The target was a bacterial N-acetyltransferase of the RimJ/RimL family, and the binder was a nanobody of 115 residues.

Target sequence: MIEIKLITPDEVEAYWQLRLEALQDSPEAFGATYEDSVVTPLETVRGRIQLRDDNFILGAYTEEGELVGMVGFRREDGTKVRHKGFIWGMFVSARARQQGVGRKMLQRLLERVDGVEGLDQVTLMVVTSNEQARKLYLSLGFEVFGLERHALKYKGVYYDEELMVYWLNRR

Starting nanobody: QVQLQESGGGLVQAGGSLRLSCAVSGITFSTNFIYWYRQAPGKQRELVAIIDNKDKLFYADSAKGRFTISRDNTKNTVYLQMDNLKPEDTAVYYCNAFWKSKSYWGQGTQVTVSS

The site spanned a helical stretch of the target from D36 to R48, a strand surface bearing R74, F86 and E161, and loops containing G31, E76 and D77. The nanobody met it with all three complementarity-determining regions (CDRs) and part of its framework. Residues are numbered sequentially along each chain, without an antibody numbering scheme.

Nothing here was measured: every structure and every effect on binding was predicted. Each mutant was made from, and compared with, the current lead, meaning the best design up to that point.

## Mutant 1: T28H/K102N/S103E

The T28H/K102N/S103E variant was predicted to engage the target far less strongly than the starting design did. Originally, T28 in CDR1 rested against target D77. In CDR3, K102 lay on target M125 and formed salt bridges with E148 and E161, while S103 grazed target G31. The mutant could not be placed reliably, so its contacts were unknown, and the loss could not be assigned to any one mutation.

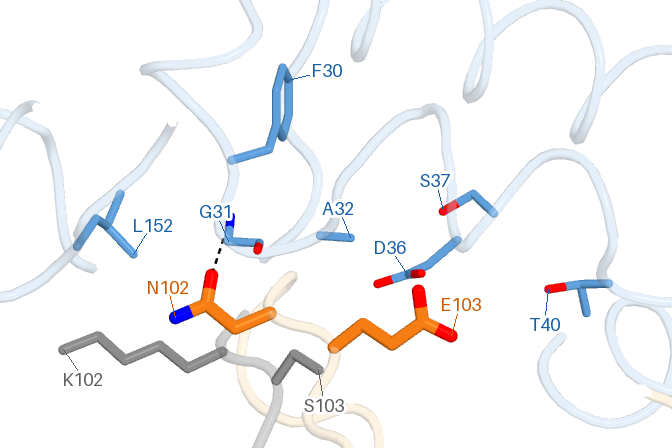
K102N and S103E are shown near target G31, A32, D36 and L152, with old side chains in gray, new ones in orange and target residues in blue. Throughout, dashed lines are the polar contacts of just the one model drawn; only those that persist from model to model count as bonds in the text.

## Mutant 2: N32S

After N32S, the modelled binder held the target much more loosely than the current lead did. N32 in CDR1 had formed a hydrogen bond with target R74. Serine is also polar but has a shorter reach and may have missed the arginine, although no dependable structure emerged to confirm this.

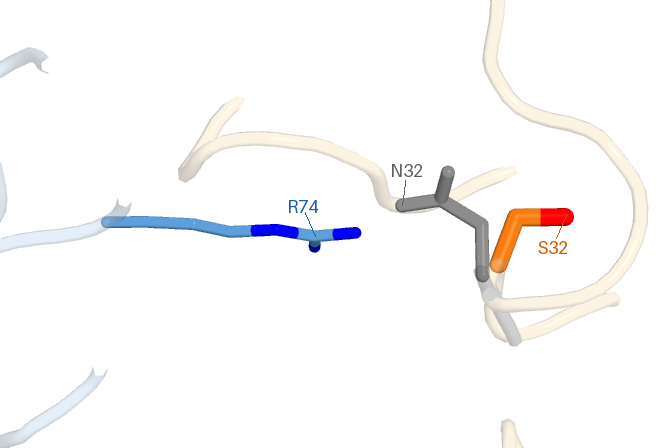
N32S is shown beside target R74, with the mutant laid onto the lead's pose.

## Mutant 3: T31D

According to the prediction, the T31D variant bound worse than the current lead. T31 in CDR1 had hydrogen-bonded to target R74 and D77 and nestled against the latter. The mutant adopted a different pose, in which D31 made no persistent contact. Repulsion between the new carboxylate and target D77 was a plausible cause.

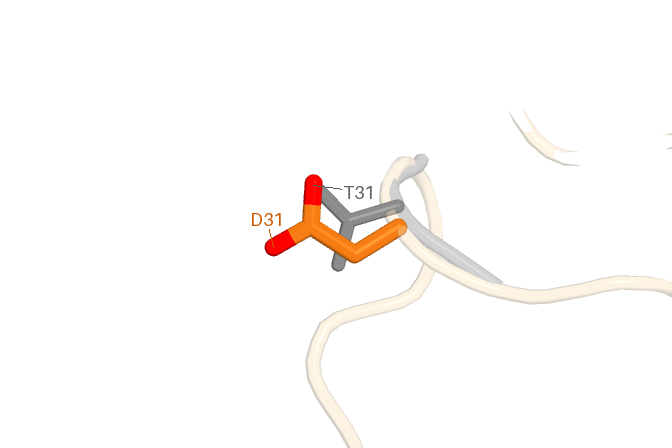
T31D is shown with the old binder laid onto the new pose and no target residue near enough to draw.

## Mutant 4: F58Y

As for F58Y, predicted binding was much like that of the current lead, and the mutation was not kept. Both aromatic side chains at this CDR2 position lay against target P41. Aromatic faces pair well with proline rings, and the added hydroxyl apparently contributed little.

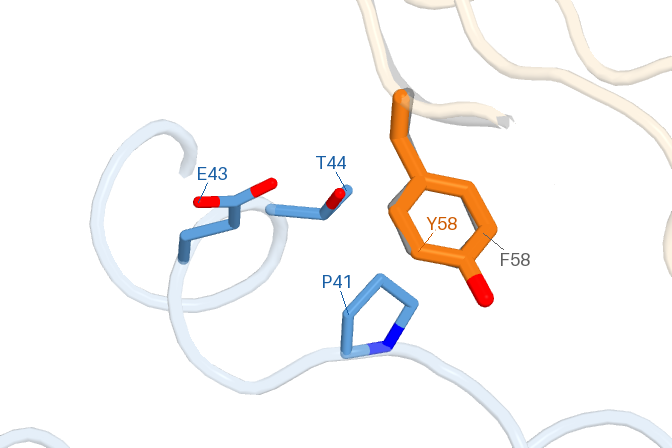
F58Y is shown with target P41, E43 and T44.

## Mutant 5: I34Y/W99Y/K100R

I34Y/W99Y/K100R counted as a loss for predicted binding. I34 in CDR1 had made no lasting contact with the target. In CDR3, W99 had lain against target R74, E76 and F86, while K100 touched F86 and paired with the charge of E76. The mutant's placement was uncertain. Reshaping these CDR3 contacts or crowding the nanobody at position 34 could each have been responsible.

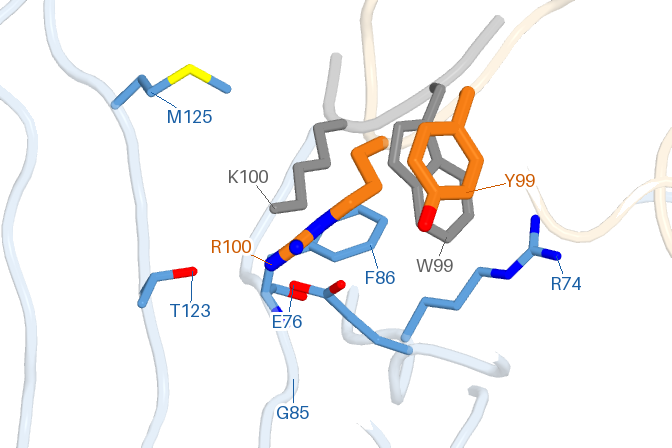
W99Y and K100R are laid onto the lead's pose near target R74, E76, F86 and M125.

## Mutant 6: S101R

Computed binding deteriorated sharply after S101R. The backbone of S101 in CDR3 had formed a hydrogen bond with the backbone of target G31, and the mutant had no trustworthy pose. Such a bond draws two chains close together, which may have left a long, positively charged side chain poorly accommodated.

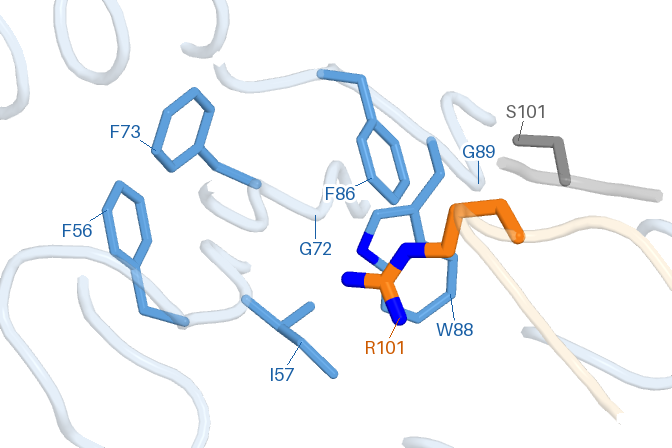
S101R is laid onto the lead's pose among target F73, F86, W88 and G89.

## Mutant 7: F33Y

The F33Y variant was expected to engage the target far less strongly than the current lead did. F33 in CDR1 had sat against T44, G47 and R48 on a target helix. No reliable arrangement was found for the mutant. Since tyrosine differs only by a hydroxyl, the tip of the ring may have had no room for it.

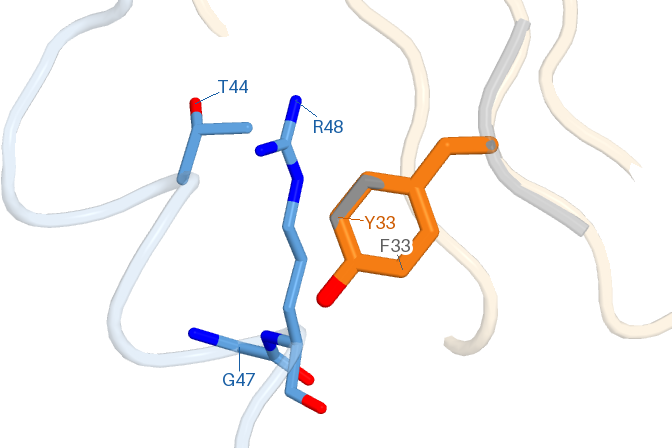
F33Y is laid onto the lead's pose beside target T44, G47 and R48.

## Mutant 8: N32I

With N32I, the binder's predicted hold was far looser than that of the current lead, and its position on the target was unresolved. An isoleucine side chain cannot replace the hydrogen bond from N32 to target R74. Together with the serine result, this suggested that both polarity and reach mattered here.

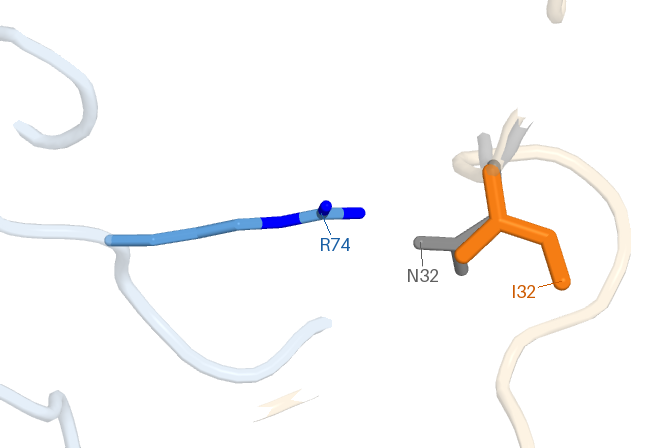
N32I is laid onto the lead's pose next to target R74.

## Mutant 9: F58D

The prediction had the F58D variant binding far worse than the current lead. The ring that had covered target P41 was gone, and no clear binding mode remained. A small, charged aspartate probably offered little of the nonpolar surface that phenylalanine and tyrosine had supplied.

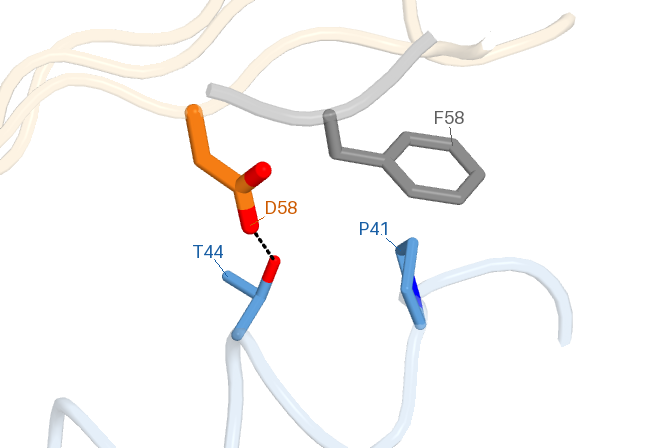
F58D is shown with target P41 and T44.

## Mutant 10: F58V

In the case of F58V, modelled binding was looser than the current lead's. The geometry of the complex was uncertain, so continued contact with target P41 could not be established. Valine cost less than aspartate had, but hydrophobicity alone seemed insufficient without the breadth and reach of a ring.

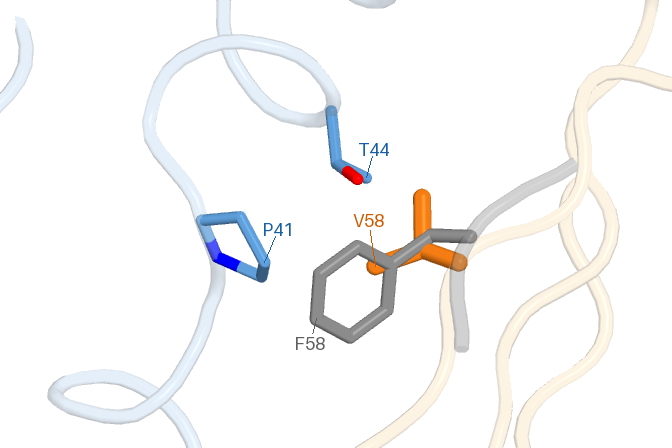
F58V is shown beside target P41 and T44.

## Mutant 11: Y35V/I50V/F58M

Y35V/I50V/F58M amounted to a heavy loss for predicted binding. Y35 in CDR1 had hydrogen-bonded to target R48, I50 in CDR2 had touched target P41 and T44, and F58 had shared the contact with P41. The mutant gave no credible pose. Removing a hydroxyl and trimming the cover over the proline could both have hurt, but their effects were not separated.

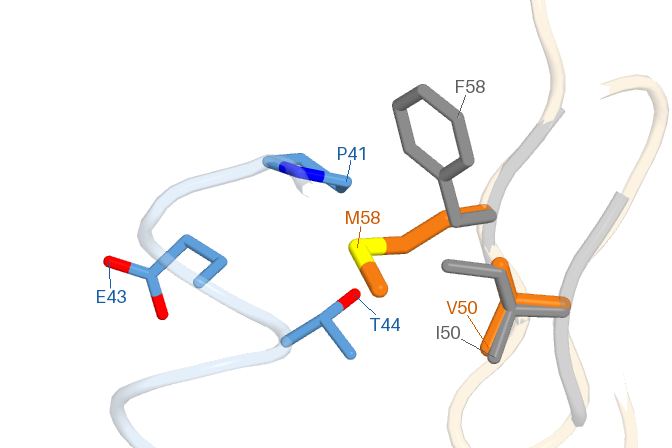
I50V and F58M are laid onto the lead's pose near target P41, E43 and T44.

## Mutant 12: S101D

Predicted binding improved after S101D, and this mutant replaced the starting design as the current lead. D101 kept the backbone hydrogen bond to target G31. It added a salt bridge with target R19, contact with W88 and a hydrogen bond to the backbone of G89. Binder K100 also no longer sat near the like charge of target K84. A short carboxylate appeared to suit this pocket, where the positive R19 might also have disfavored the earlier arginine.

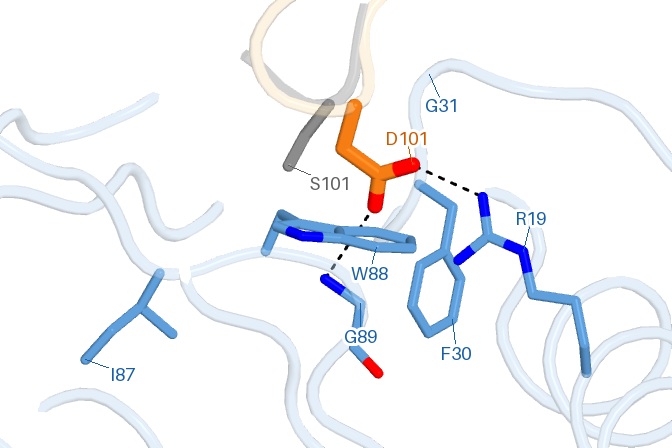
S101D is shown with target R19, G31, W88 and G89.

## Mutant 13: F98L

The F98L variant was computed to engage the target more strongly than the current lead did, and the mutation was carried forward with S101D. F98 in CDR3 had pressed against target A32, whereas leucine only brushed A32 and R48. These lighter contacts did not explain the gain, though relief of crowding was one possibility.

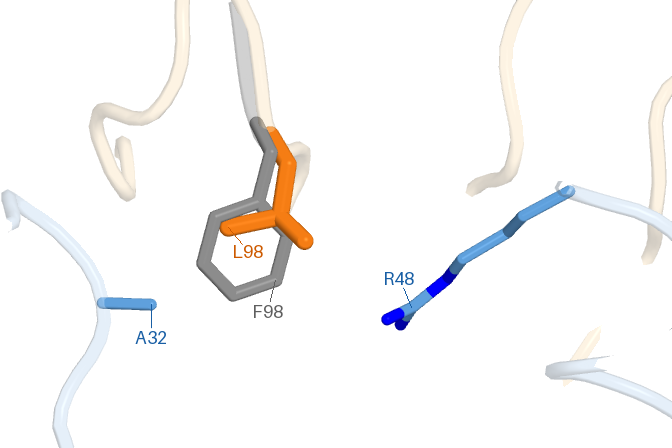
F98L is shown with target A32 and R48.

## Mutant 14: F33E

After F33E, the binder was predicted to hold the target about as tightly as the current lead did, so F33 stayed. Glutamate kept the contacts with target T44 and R48, gave up G47 and added a salt bridge to R48. Elsewhere, binder N53 hydrogen-bonded to the backbone of target G47 and L98 settled against target A32, while W99 lost contact with target R74. The gains and losses seemed to cancel. A flexible acid may have adapted where the rigid tyrosine could not.

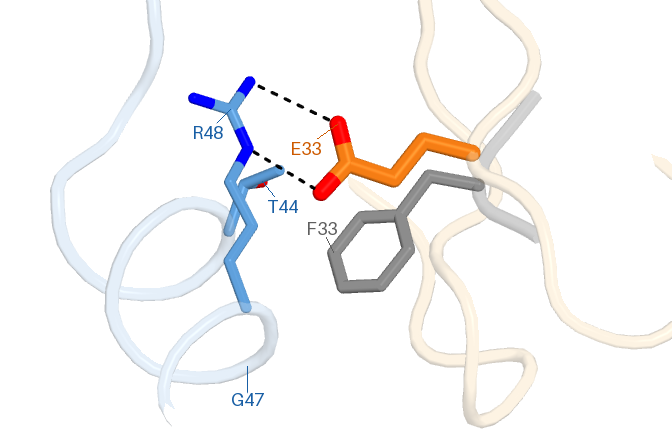
F33E is shown with target T44, G47 and R48.

## Mutant 15: L98E

According to the prediction, the L98E variant bound about as well as the current lead, which remained in place. Glutamate exchanged leucine's glancing contacts for a salt bridge with target R48. The cost of stripping water from the charges may have offset their attraction.

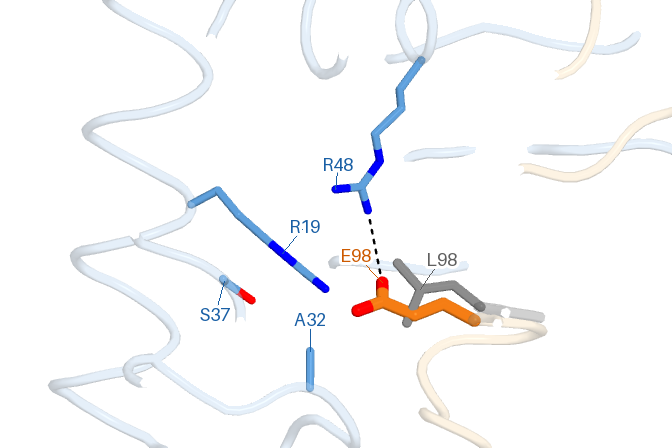
L98E is shown with target R19, A32, S37 and R48.

## Mutant 16: T31G/L98E/K102N

With T31G/L98E/K102N, predicted binding was tighter, and this mutant became the current lead. Binder G31 kept the backbone hydrogen bond to target R74 but lost threonine's other contacts with R74 and D77. E98 again paired with target R48. N102 hydrogen-bonded to target E161, replacing lysine's salt bridges and its contact with M125. Elsewhere, S103 settled against target G31, K100 returned to the vicinity of target K84, W99 left target R74, and D101 lost its salt bridge with target R19.

Because L98E alone had been neutral, the gain presumably involved T31G, K102N or the combination. The contacts did not reveal which.

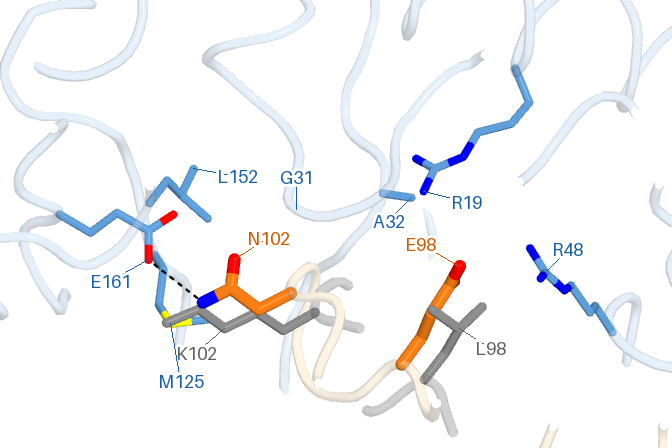
L98E and K102N are shown with target R19, R48, M125 and E161.

## Mutant 17: T28V

T28V proved neutral for predicted binding and was not retained. Valine leaned on target D77 as threonine had, and binder W99 regained contact with target R74. Valine and threonine have similar shapes, so the hydroxyl at position 28 appeared dispensable.

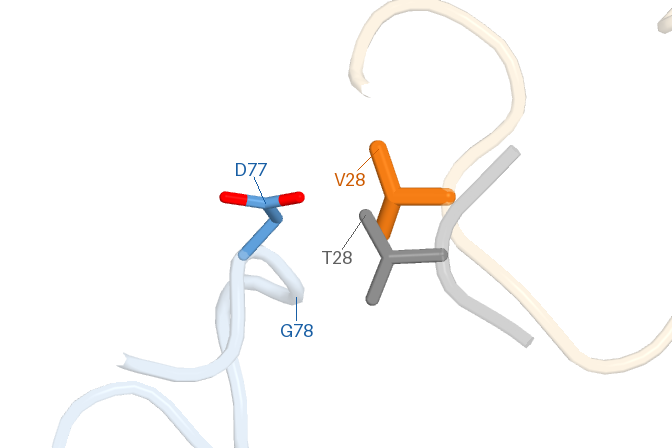
T28V is shown with target D77 and G78.

## The resulting design and the target's preferences

The best design was mutant 16, which carried T31G/F98E/S101D/K102N relative to the start. It was predicted to bind far better than the starting nanobody, although its modelled interface was only moderately certain.

Final nanobody: QVQLQESGGGLVQAGGSLRLSCAVSGITFSGNFIYWYRQAPGKQRELVAIIDNKDKLFYADSAKGRFTISRDNTKNTVYLQMDNLKPEDTAVYYCNAEWKDNSYWGQGTQVTVSS

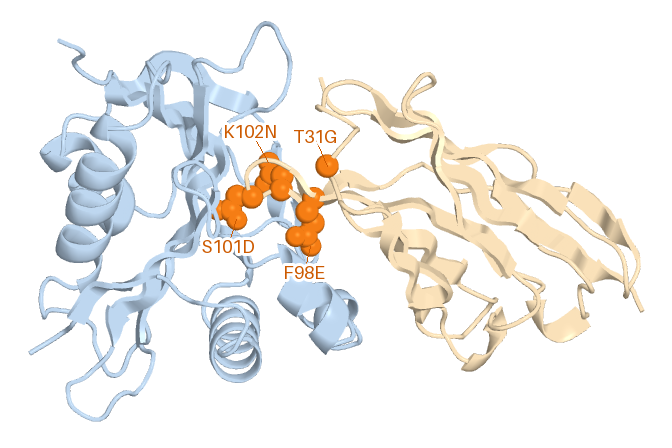
The final complex is shown with the target in pale blue, the binder in pale orange and the side chains that differ from the start as orange spheres.

In CDR3, the predictions favored a short acidic residue at binder position 101, lying against target W88 and bonding to the backbones of target G31 and G89. Those contacts persisted in the best design even without the salt bridge to R19. Position 98 did better with leucine or glutamate than with phenylalanine. Glycine at 31 and asparagine at 102 were supported only as part of a combination.

In the other loops, the predictions favored asparagine at binder position 32 facing target R74, phenylalanine or glutamate at 33 against target T44 and R48, and an aromatic ring at 58 over target P41. The best design also retained Y35 and I50 along the helical stretch, and W99 and K100 against target F86, though none was varied alone. Framework residues Y37, R45 and W105 around target D36 went untested, as did the salt bridge from K56 to target E43.

The predictions disfavored aspartate at binder position 31, serine or isoleucine at 32, tyrosine at 33, aspartate or valine at 58, and arginine at 101. A new salt bridge to target R48 was not enough by itself to improve computed binding. Overall, they favored side chains whose size and reach fitted the local surface as well as their charge did.